Biochemist: Which surface of the target does the binder cover?

Structural biologist: It lies across an acidic helix, the loop after it, a patch near the N-terminus and a helix near the C-terminus. The target is a LytR/AlgR family response regulator transcription factor from an unclassified Flavihumibacter, possibly just one domain of it. All structures and mutation effects here come from computational prediction, not measurement.

Biochemist: The target sequence is: MQLHELYIRNNNRRYRVALEDILLVESSNNYCRIHTTAKKSHLVRRPLEDLADKLPAEAFIRIHKSYIIGRSHIQFFEGYNVQVNDKRLPIGRAYYNELMKSMVVF

The binder, an antibody Fv, starts as: VH: QVQLQQSGPELVKPGASVKISCKASGYTITDYQISWVKQRPGEGPEWIGRIYPGFGYTSSTGKFKDKATLTADKSSNTAYIHLSSLTSEDSAVYFCARLGFYPGKNYWGQGTTLTVSS VL: DIQMTQSPASLSASVGEAVTITCRLSENVESPRAWYQQKQGKSPQLLVYRTSKLAEGVPSRFSGSGSGTQFSLKINSLQPEDFGTYYCQHSGNIVVTFGGGTKLEIK

Here is the predicted structure of the unmutated complex.
């Protein structure tokens, strides 16, 4: 079985983060914060666009200029918001239509 | 120096299959996604799909889902596109490309000409 | 899928002139937009990424702009080496789409 993981370098350590444990990536200027299921976060000195290039679009989706979320952690959509674990995140207006079209809805 | 070197031209009969290779040098293919693009003469590029060799994810447009299979071999640093049930409509130049939107560098293979004729 | 229309399909201009090539999307999306130049028999070459940022080595006479449903490539003071075909690109969540192209001929 292939492990789906990435490593984040911090102070001579390489922290393993499983892709399935990533709830969301939040951007602030030239930094991103990767929030995980274990109530831990990792700060990465990279713009969100770099992470968007590296994270597989099949498992992660950009919903806002400031947010990429893990698809497996989406609980529900309501209006222009999405619930991811205990967080309610805004869906950017320019991201909304494509996101809604990507879902199978009954 | 990042380079993507593709296999040579292919001349095949209708109904056959072909596998085009894209060997990367100057970086490890597990670090970035690789896209495949079809371009017929006089037409614009048409995106087929991509593979994330480091994660094993692939995707393609619905038009190509039964036509193209994307794979990669980490040990040879090579990506592949397998095209099946070939018709004359599949005659085109096929490119592999590392299409990154950060940091503003793309790398394209030189293209592989596929000719499907009776 | 999002439809994308590139215009004009062809364009003739003299060295030193300025030209503008435009792409329109059928829907308002906030997504990476790019422009490519392709010479006959060669692969496309990136000129502009993320709507307005110049790729490495691209002359400053090239510029990109736009938002919403429309984005443009402008070439100020055309040079002889600028002839070729230009393509816009839009990247959705999964699918990448290219424009139909603009053939630029230098008088």
């Amino acid at each position: 079985m292939q492990l789906h993981e990435l490593y984040i370098r911090n102070n001579n350590r390489r922290y393993r983060v499983a892709l399935e444990d990533i709830l969301l990536v939040e951007s602030s200027n030239n930094y991103c914060r990767i929030h995980t299921t274990a109530k831990k976060s990792h700060l990465v000195r990279r713009p969100l666009e770099d992470l968007a290039d590296k994270l597989p679009a099949e498992a992660f989706i950009r919903i806002h200029k400031s947010y990429i979320i893990g698809r497996s952690h989406i609980q529900f959509f309501e209006g222009y918001n999405v619930q991811v674990n205990d967080k309610r995140l805004p869906i950017g207006r320019a991201y909304y239509n494509e996101l809604m079209k990507s879902m199978v809805v009954f | 120096q990042v380079q993507l070197q593709q296999s040579g031209p292919e001349l095949v009969k209708p109904g056959a299959s072909v596998k085009i290779s894209c060997k990367a040098s100057g970086y490890t293919i597990t670090d970035y996604q690789i896209s495949w693009v079809k371009q017929r003469p006089g037409e614009g590029p048409e995106w087929i799909g991509r593979i994330y060799p480091g994660f094993g994810y692939t995707s393609s447009t619905g038009k190509f889902k039964d036509k193209a299979t994307l794979t990669a071999d980490k040990s040879s640093n090579t990506a592949y596109i397998h095209l099946s049930s070939l018709t004359s409509e599949d005659s085109a130049v096929y490119f592999c490309a590392r299409l990154g939107f950060y940091p503003g560098k793309n790398y394209w293979g030189q293209g592989t000409t596929l000719t499907v004729s009776s | 899928d999002i439809q994308m229309t590139q215009s004009p399909a062809s364009l003739s201009a003299s060295v030193g002139e300025a030209v503008t090539i435009t792409c329109r999307l059928s829907e308002n999306v906030e997504s990476p937009r790019a422009w490519y130049q392709q010479k006959q028999g060669k692969s496309p070459q990136l000129l502009v990424y993320r709507t307005s940022k110049l790729a490495e080595g691209v002359p400053s006479r090239f510029s990109g702009s736009g938002s919403g449903t429309q984005f443009s490539l402008k070439i100020n003071s055309l040079q002889p080496e600028d002839f070729g075909t230009y393509y816009c690109q839009h990247s959705g969540n999964i699918v990448v789409t290219f424009g139909g192209g603009t053939k630029l001929e230098i008088k």

H: and L: mark its heavy and light chains, each numbered sequentially, and target residues have no prefix. The first trial is L:V95L, at a CDR-L3 position with no lasting target contact. Is the prediction better, worse or a tie?

Structural biologist: A tie. Leucine finds no steady contact either, so its extra carbon probably has nothing to work on, although H:Y102 shifts its packing from P47 and D50 to D53.

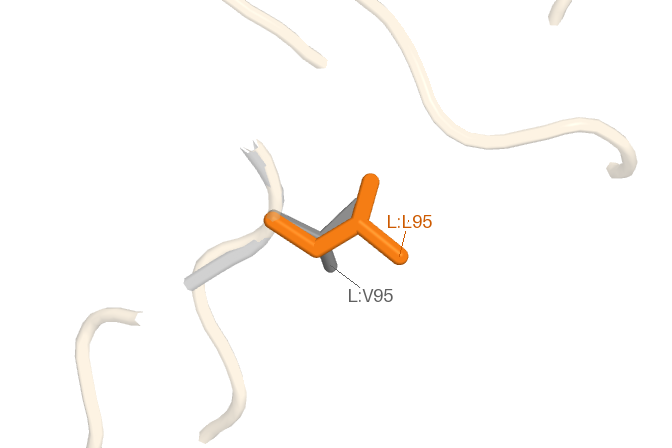
L:V95L has no target residue near enough to draw; close-ups show the old side chain in gray, the new in orange and target residues in blue. Throughout, dashed lines are the polar contacts of just the one model drawn; only those that persist from model to model count as bonds in the text.

Biochemist: In CDR-H2, H:F55 rests against L19 and P56, and its backbone hydrogen-bonds to H4. Does H:F55L reduce predicted binding?

Structural biologist: Yes, sharply, and the variant cannot be placed reliably on the target. Leucine is still hydrophobic, so I infer that this patch needs the breadth of a flat ring.

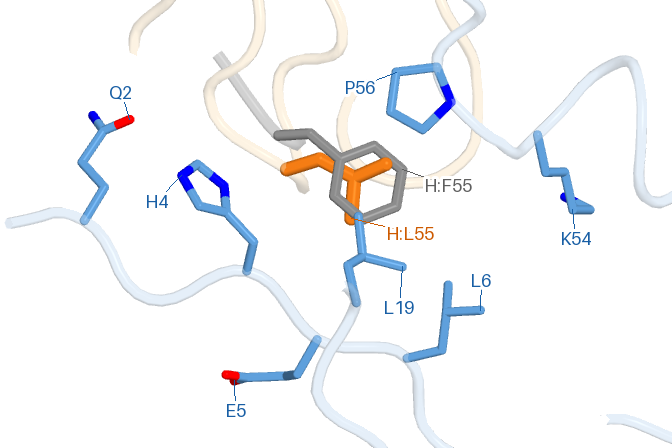
H:F55L is shown with target residues including H4, L19 and P56.

Biochemist: H:Y32, in CDR-H1, only grazes K54. Does H:Y32P weaken or strengthen the modelled association?

Structural biologist: It weakens it, leaving the binding mode uncertain. So faint a contact hardly explains that; proline may distort the loop by restricting its backbone.

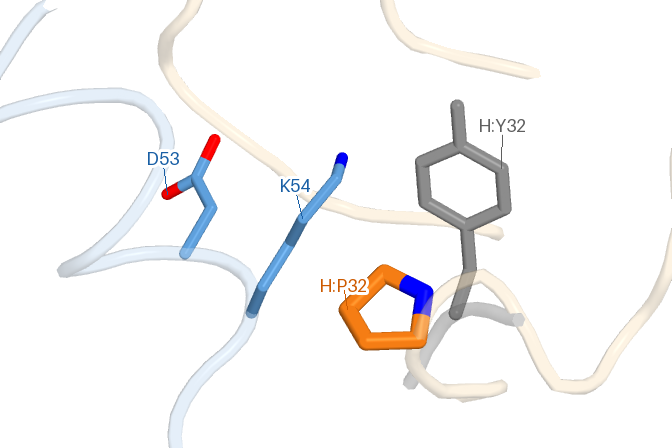
H:Y32P is shown with target D53 and K54.

Biochemist: H:Y52, in CDR-H2, lies against L55 and P56 and hydrogen-bonds to the backbone of A57. Is H:Y52P predicted to help or hurt?

Structural biologist: It hurts badly, and no dependable arrangement emerges. Proline lacks both the ring that covers this target loop and the hydroxyl that reaches its backbone.

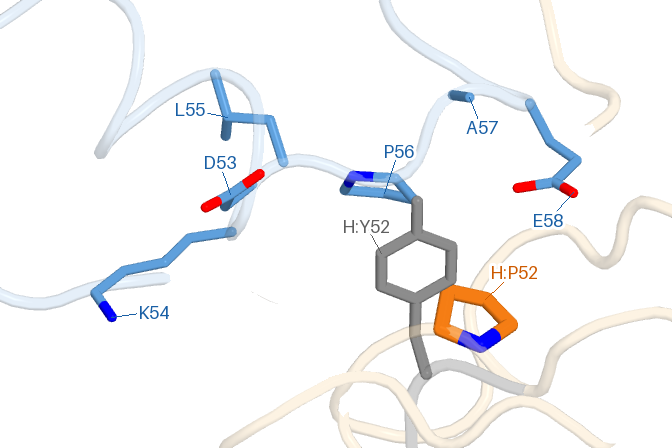
H:Y52P is overlaid on the earlier design's pose, with target residues including L55, P56 and A57.

Biochemist: H:Y102, in CDR-H3, contacts P47, E49 and D50, with its backbone hydrogen-bonded to D53. How does H:Y102K rank in the prediction?

Structural biologist: Far worse, without a trustworthy placement. Lysine might seem suited to acidic neighbors, but its charge apparently cannot replace tyrosine's broad packing surface.

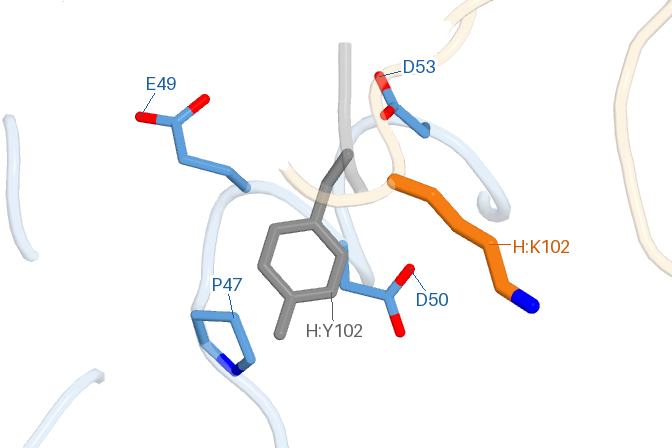
H:Y102K is shown with target P47, E49, D50 and D53.

Biochemist: H:S59, in CDR-H2, sits against E58 and hydrogen-bonds to it. Does H:S59E lower the expected binding?

Structural biologist: Yes, greatly, and the complex becomes uncertain. A small hydrogen-bond donor gives way to a longer acid, which probably crowds and repels E58.

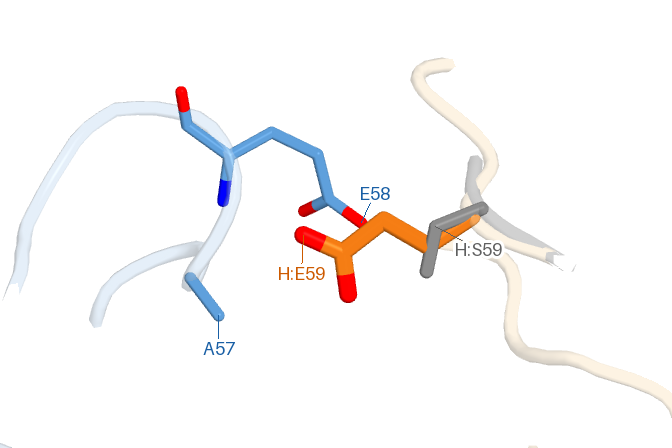
H:S59E is overlaid on the earlier design's pose, with target A57 and E58.

Biochemist: Back to H:Y52 and its contacts with L55, P56 and A57. Is the predicted association weaker or stronger with H:Y52K?

Structural biologist: Much weaker, with no convincing fit. Lysine can donate hydrogen bonds, but it is flexible and charged. Taken with proline, this suggests the site wants tyrosine's rigid ring and precisely placed hydroxyl.

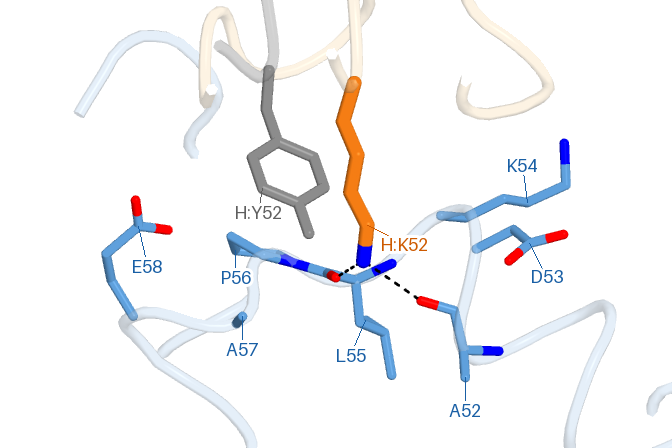
H:Y52K is shown with target residues including L55, P56 and A57.

Biochemist: L:E30, in CDR-L1, touches A94 and Y95 on the C-terminal helix and forms a backbone-to-backbone hydrogen bond with A94. Should we expect L:E30Q to help or hurt?

Structural biologist: Neither. Glutamine keeps the same modelled contacts, so the negative charge seems dispensable. The starting sequence is still the best design so far.

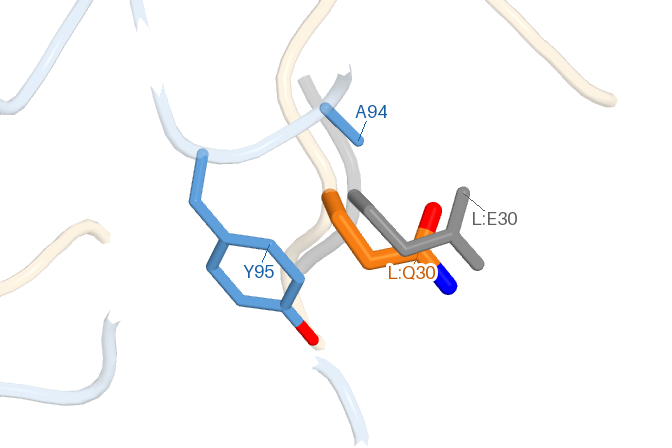
L:E30Q is shown with target A94 and Y95.

Biochemist: Now H:F55I, replacing the phenylalanine beside H4, L19 and P56. Is it predicted to be better, worse or level?

Structural biologist: Far worse, with no reliable position on the target. Neither leucine nor isoleucine substitutes for the ring, which points to aromatic shape mattering beyond hydrophobicity.

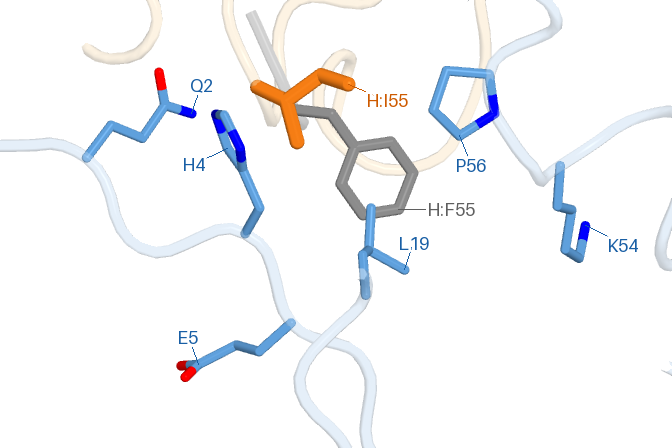
H:F55I is overlaid on the earlier design's pose, with target residues including H4, L19 and P56.

Biochemist: H:Y32R changes the tyrosine that brushes K54. Does it reduce computed binding?

Structural biologist: No, it increases it, and this becomes the best design so far. Arginine forms a salt bridge with D50 and lies along K54, despite their like charges. Reaching D50, which proline could not do, plausibly explains the gain.

Other contacts move too. H:R50 pairs with E58, L:N93 hydrogen-bonds to S102, and L:R50 comes near the like-charged R62. H:Q33 loses its bond to the D53 backbone, while L:E30 loses its bond to A94 and its contact with Y95.

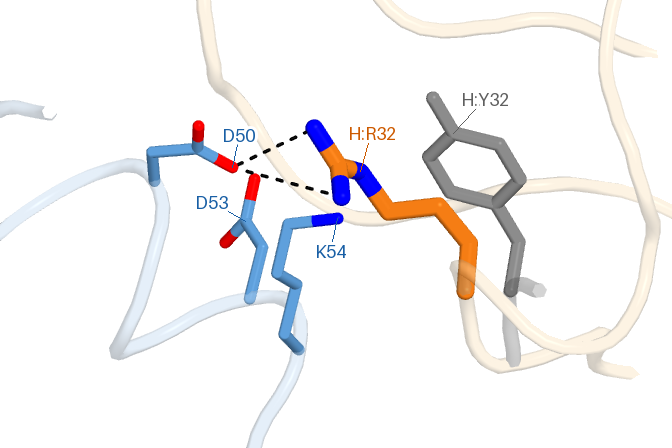
H:Y32R is shown with target D50, D53 and K54.

Biochemist: With H:Y32R carried forward, L:E30 merely leans on A94. Does L:E30G weaken or strengthen the predicted association?

Structural biologist: It strengthens it, so the mutation stays. The backbone hydrogen bond to A94 returns, though L:N93 stops packing against S102. Glutamine showed that the charge is dispensable, and glycine's freedom may let the main chain settle against the helix.

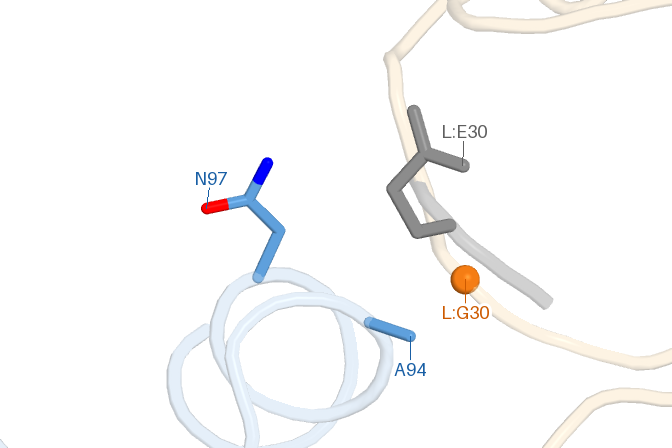
L:E30G is shown with target A94 and N97.

Biochemist: On that design, H:Y102H replaces the ring lying on P47, E49 and D50, where the backbone bonds to D53. Does it help or hurt in the prediction?

Structural biologist: It hurts severely. Histidine only skims D50 and D53. H:R32 no longer lies along K54, and backbone hydrogen bonds from H:F101 to D53 and L:N28 to N97 disappear. Like lysine, this smaller, more polar ring probably cannot supply tyrosine's packing.

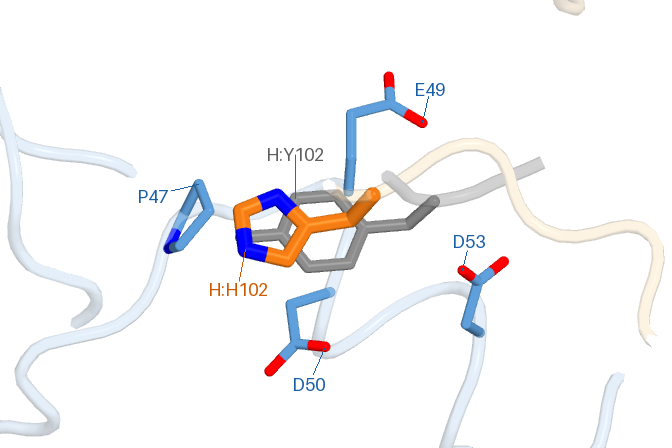
H:Y102H is shown with target P47, E49, D50 and D53.

Biochemist: Its neighbor H:P103 has no stable target contact. Is H:P103T a predicted gain, loss or tie?

Structural biologist: A gain, and it joins H:Y32R and L:E30G in the best design so far. Threonine nestles against E49 and D53, hydrogen-bonding to D53 through both backbone and side chain. Proline has neither an amide hydrogen nor a hydroxyl, so these new donors are the likely reason. Meanwhile H:Y102 trades P47 and D50 for A52 and R62, and L:N28 loses its bond to N97.

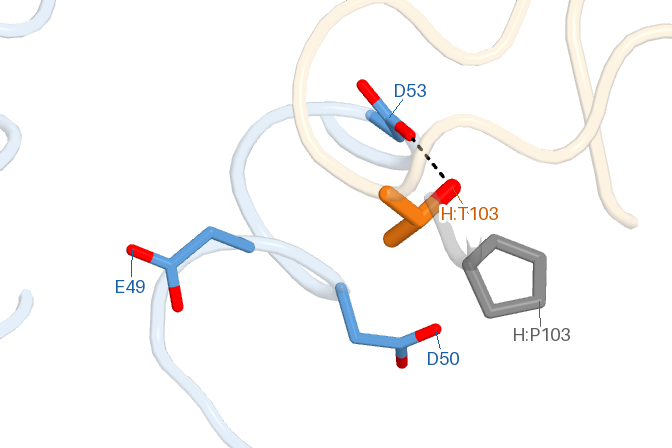
H:P103T is shown with target E49, D50 and D53.

Biochemist: H:Y52 still engages L55, P56 and A57. Does H:Y52I reduce modelled binding?

Structural biologist: Yes, by a wide margin. Isoleucine retains only P56. Packing also lapses between H:Y57 and A59, H:S59 and E58, and H:R32 and K54. As with proline and lysine, losing the ring and hydroxyl seems to unsettle the fit.

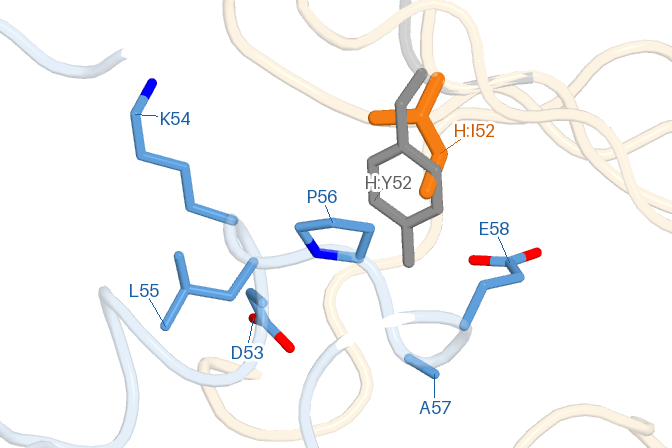
H:Y52I is shown with target residues including L55, P56 and A57.

Biochemist: H:T28, in CDR-H1, makes no persistent contact. Is the computed association weaker or stronger with H:T28S?

Structural biologist: Neither, so threonine stays. Serine does not engage the target either, and dropping a methyl group here probably costs little.

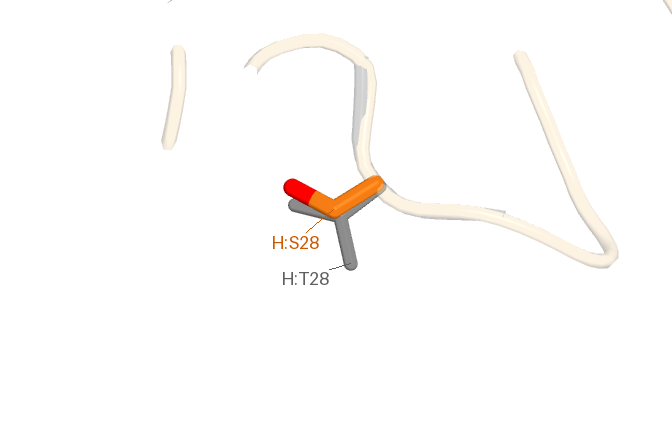
H:T28S is shown with no target residue close enough to draw.

Biochemist: H:G100, in CDR-H3, makes only glancing contact with D53. Is H:G100Y expected to help or hurt?

Structural biologist: It hurts a great deal. Tyrosine presses on D53, but H:T103 stops packing there, and H:R32 loses both its D50 salt bridge and its K54 contact. The added bulk appears to displace more useful interactions.

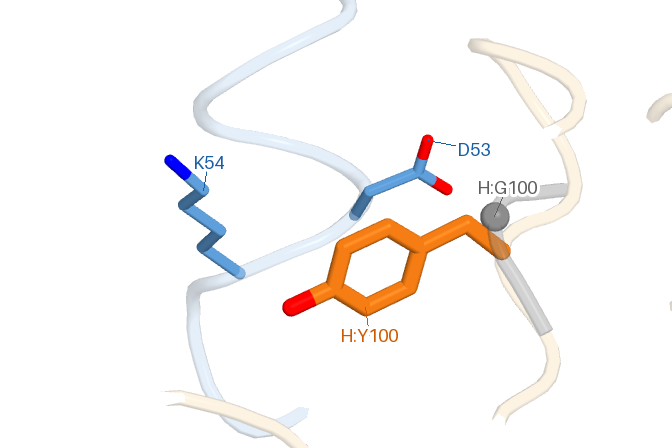
H:G100Y is shown with target D53 and K54.

Biochemist: Which design is best overall?

Structural biologist: The one combining H:Y32R, L:E30G and H:P103T. It ranks far above the start, although its predicted interface is only moderately confident and real binding is unknown.

Its sequence is: VH: QVQLQQSGPELVKPGASVKISCKASGYTITDRQISWVKQRPGEGPEWIGRIYPGFGYTSSTGKFKDKATLTADKSSNTAYIHLSSLTSEDSAVYFCARLGFYTGKNYWGQGTTLTVSS VL: DIQMTQSPASLSASVGEAVTITCRLSENVGSPRAWYQQKQGKSPQLLVYRTSKLAEGVPSRFSGSGSGTQFSLKINSLQPEDFGTYYCQHSGNIVVTFGGGTKLEIK

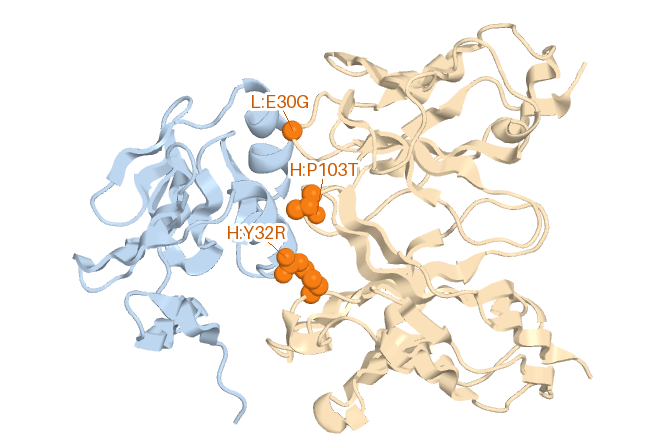
The final complex shows the target in pale blue, the binder in pale orange and the changed side chains of H:Y32R, L:E30G and H:P103T as orange spheres.

Biochemist: So what does this target want from a binder?

Structural biologist: The predictions favor large aromatic side chains at the core: H:Y52 on the L55 to A57 loop, H:F55 on L19 and P56, and H:Y102 against E49, A52 and R62. Around them, they favor partners for the target's acids, with arginine at H:32 for D50, threonine at H:103 for D53 and serine at H:59 for E58. At L:30 they favor glycine, whose backbone meets A94. H:Y57 on H4 and P56, and the salt bridges from H:R50 to E58, L:R50 to E49 and L:E27 to K101, also contribute contacts, though no trial tests them.

Conservative changes at the noncontacting H:28 and L:95 make little predicted difference. The predictions argue against proline at H:32, an acid facing E58, bulk at H:100, and trading the core rings for smaller or charged side chains.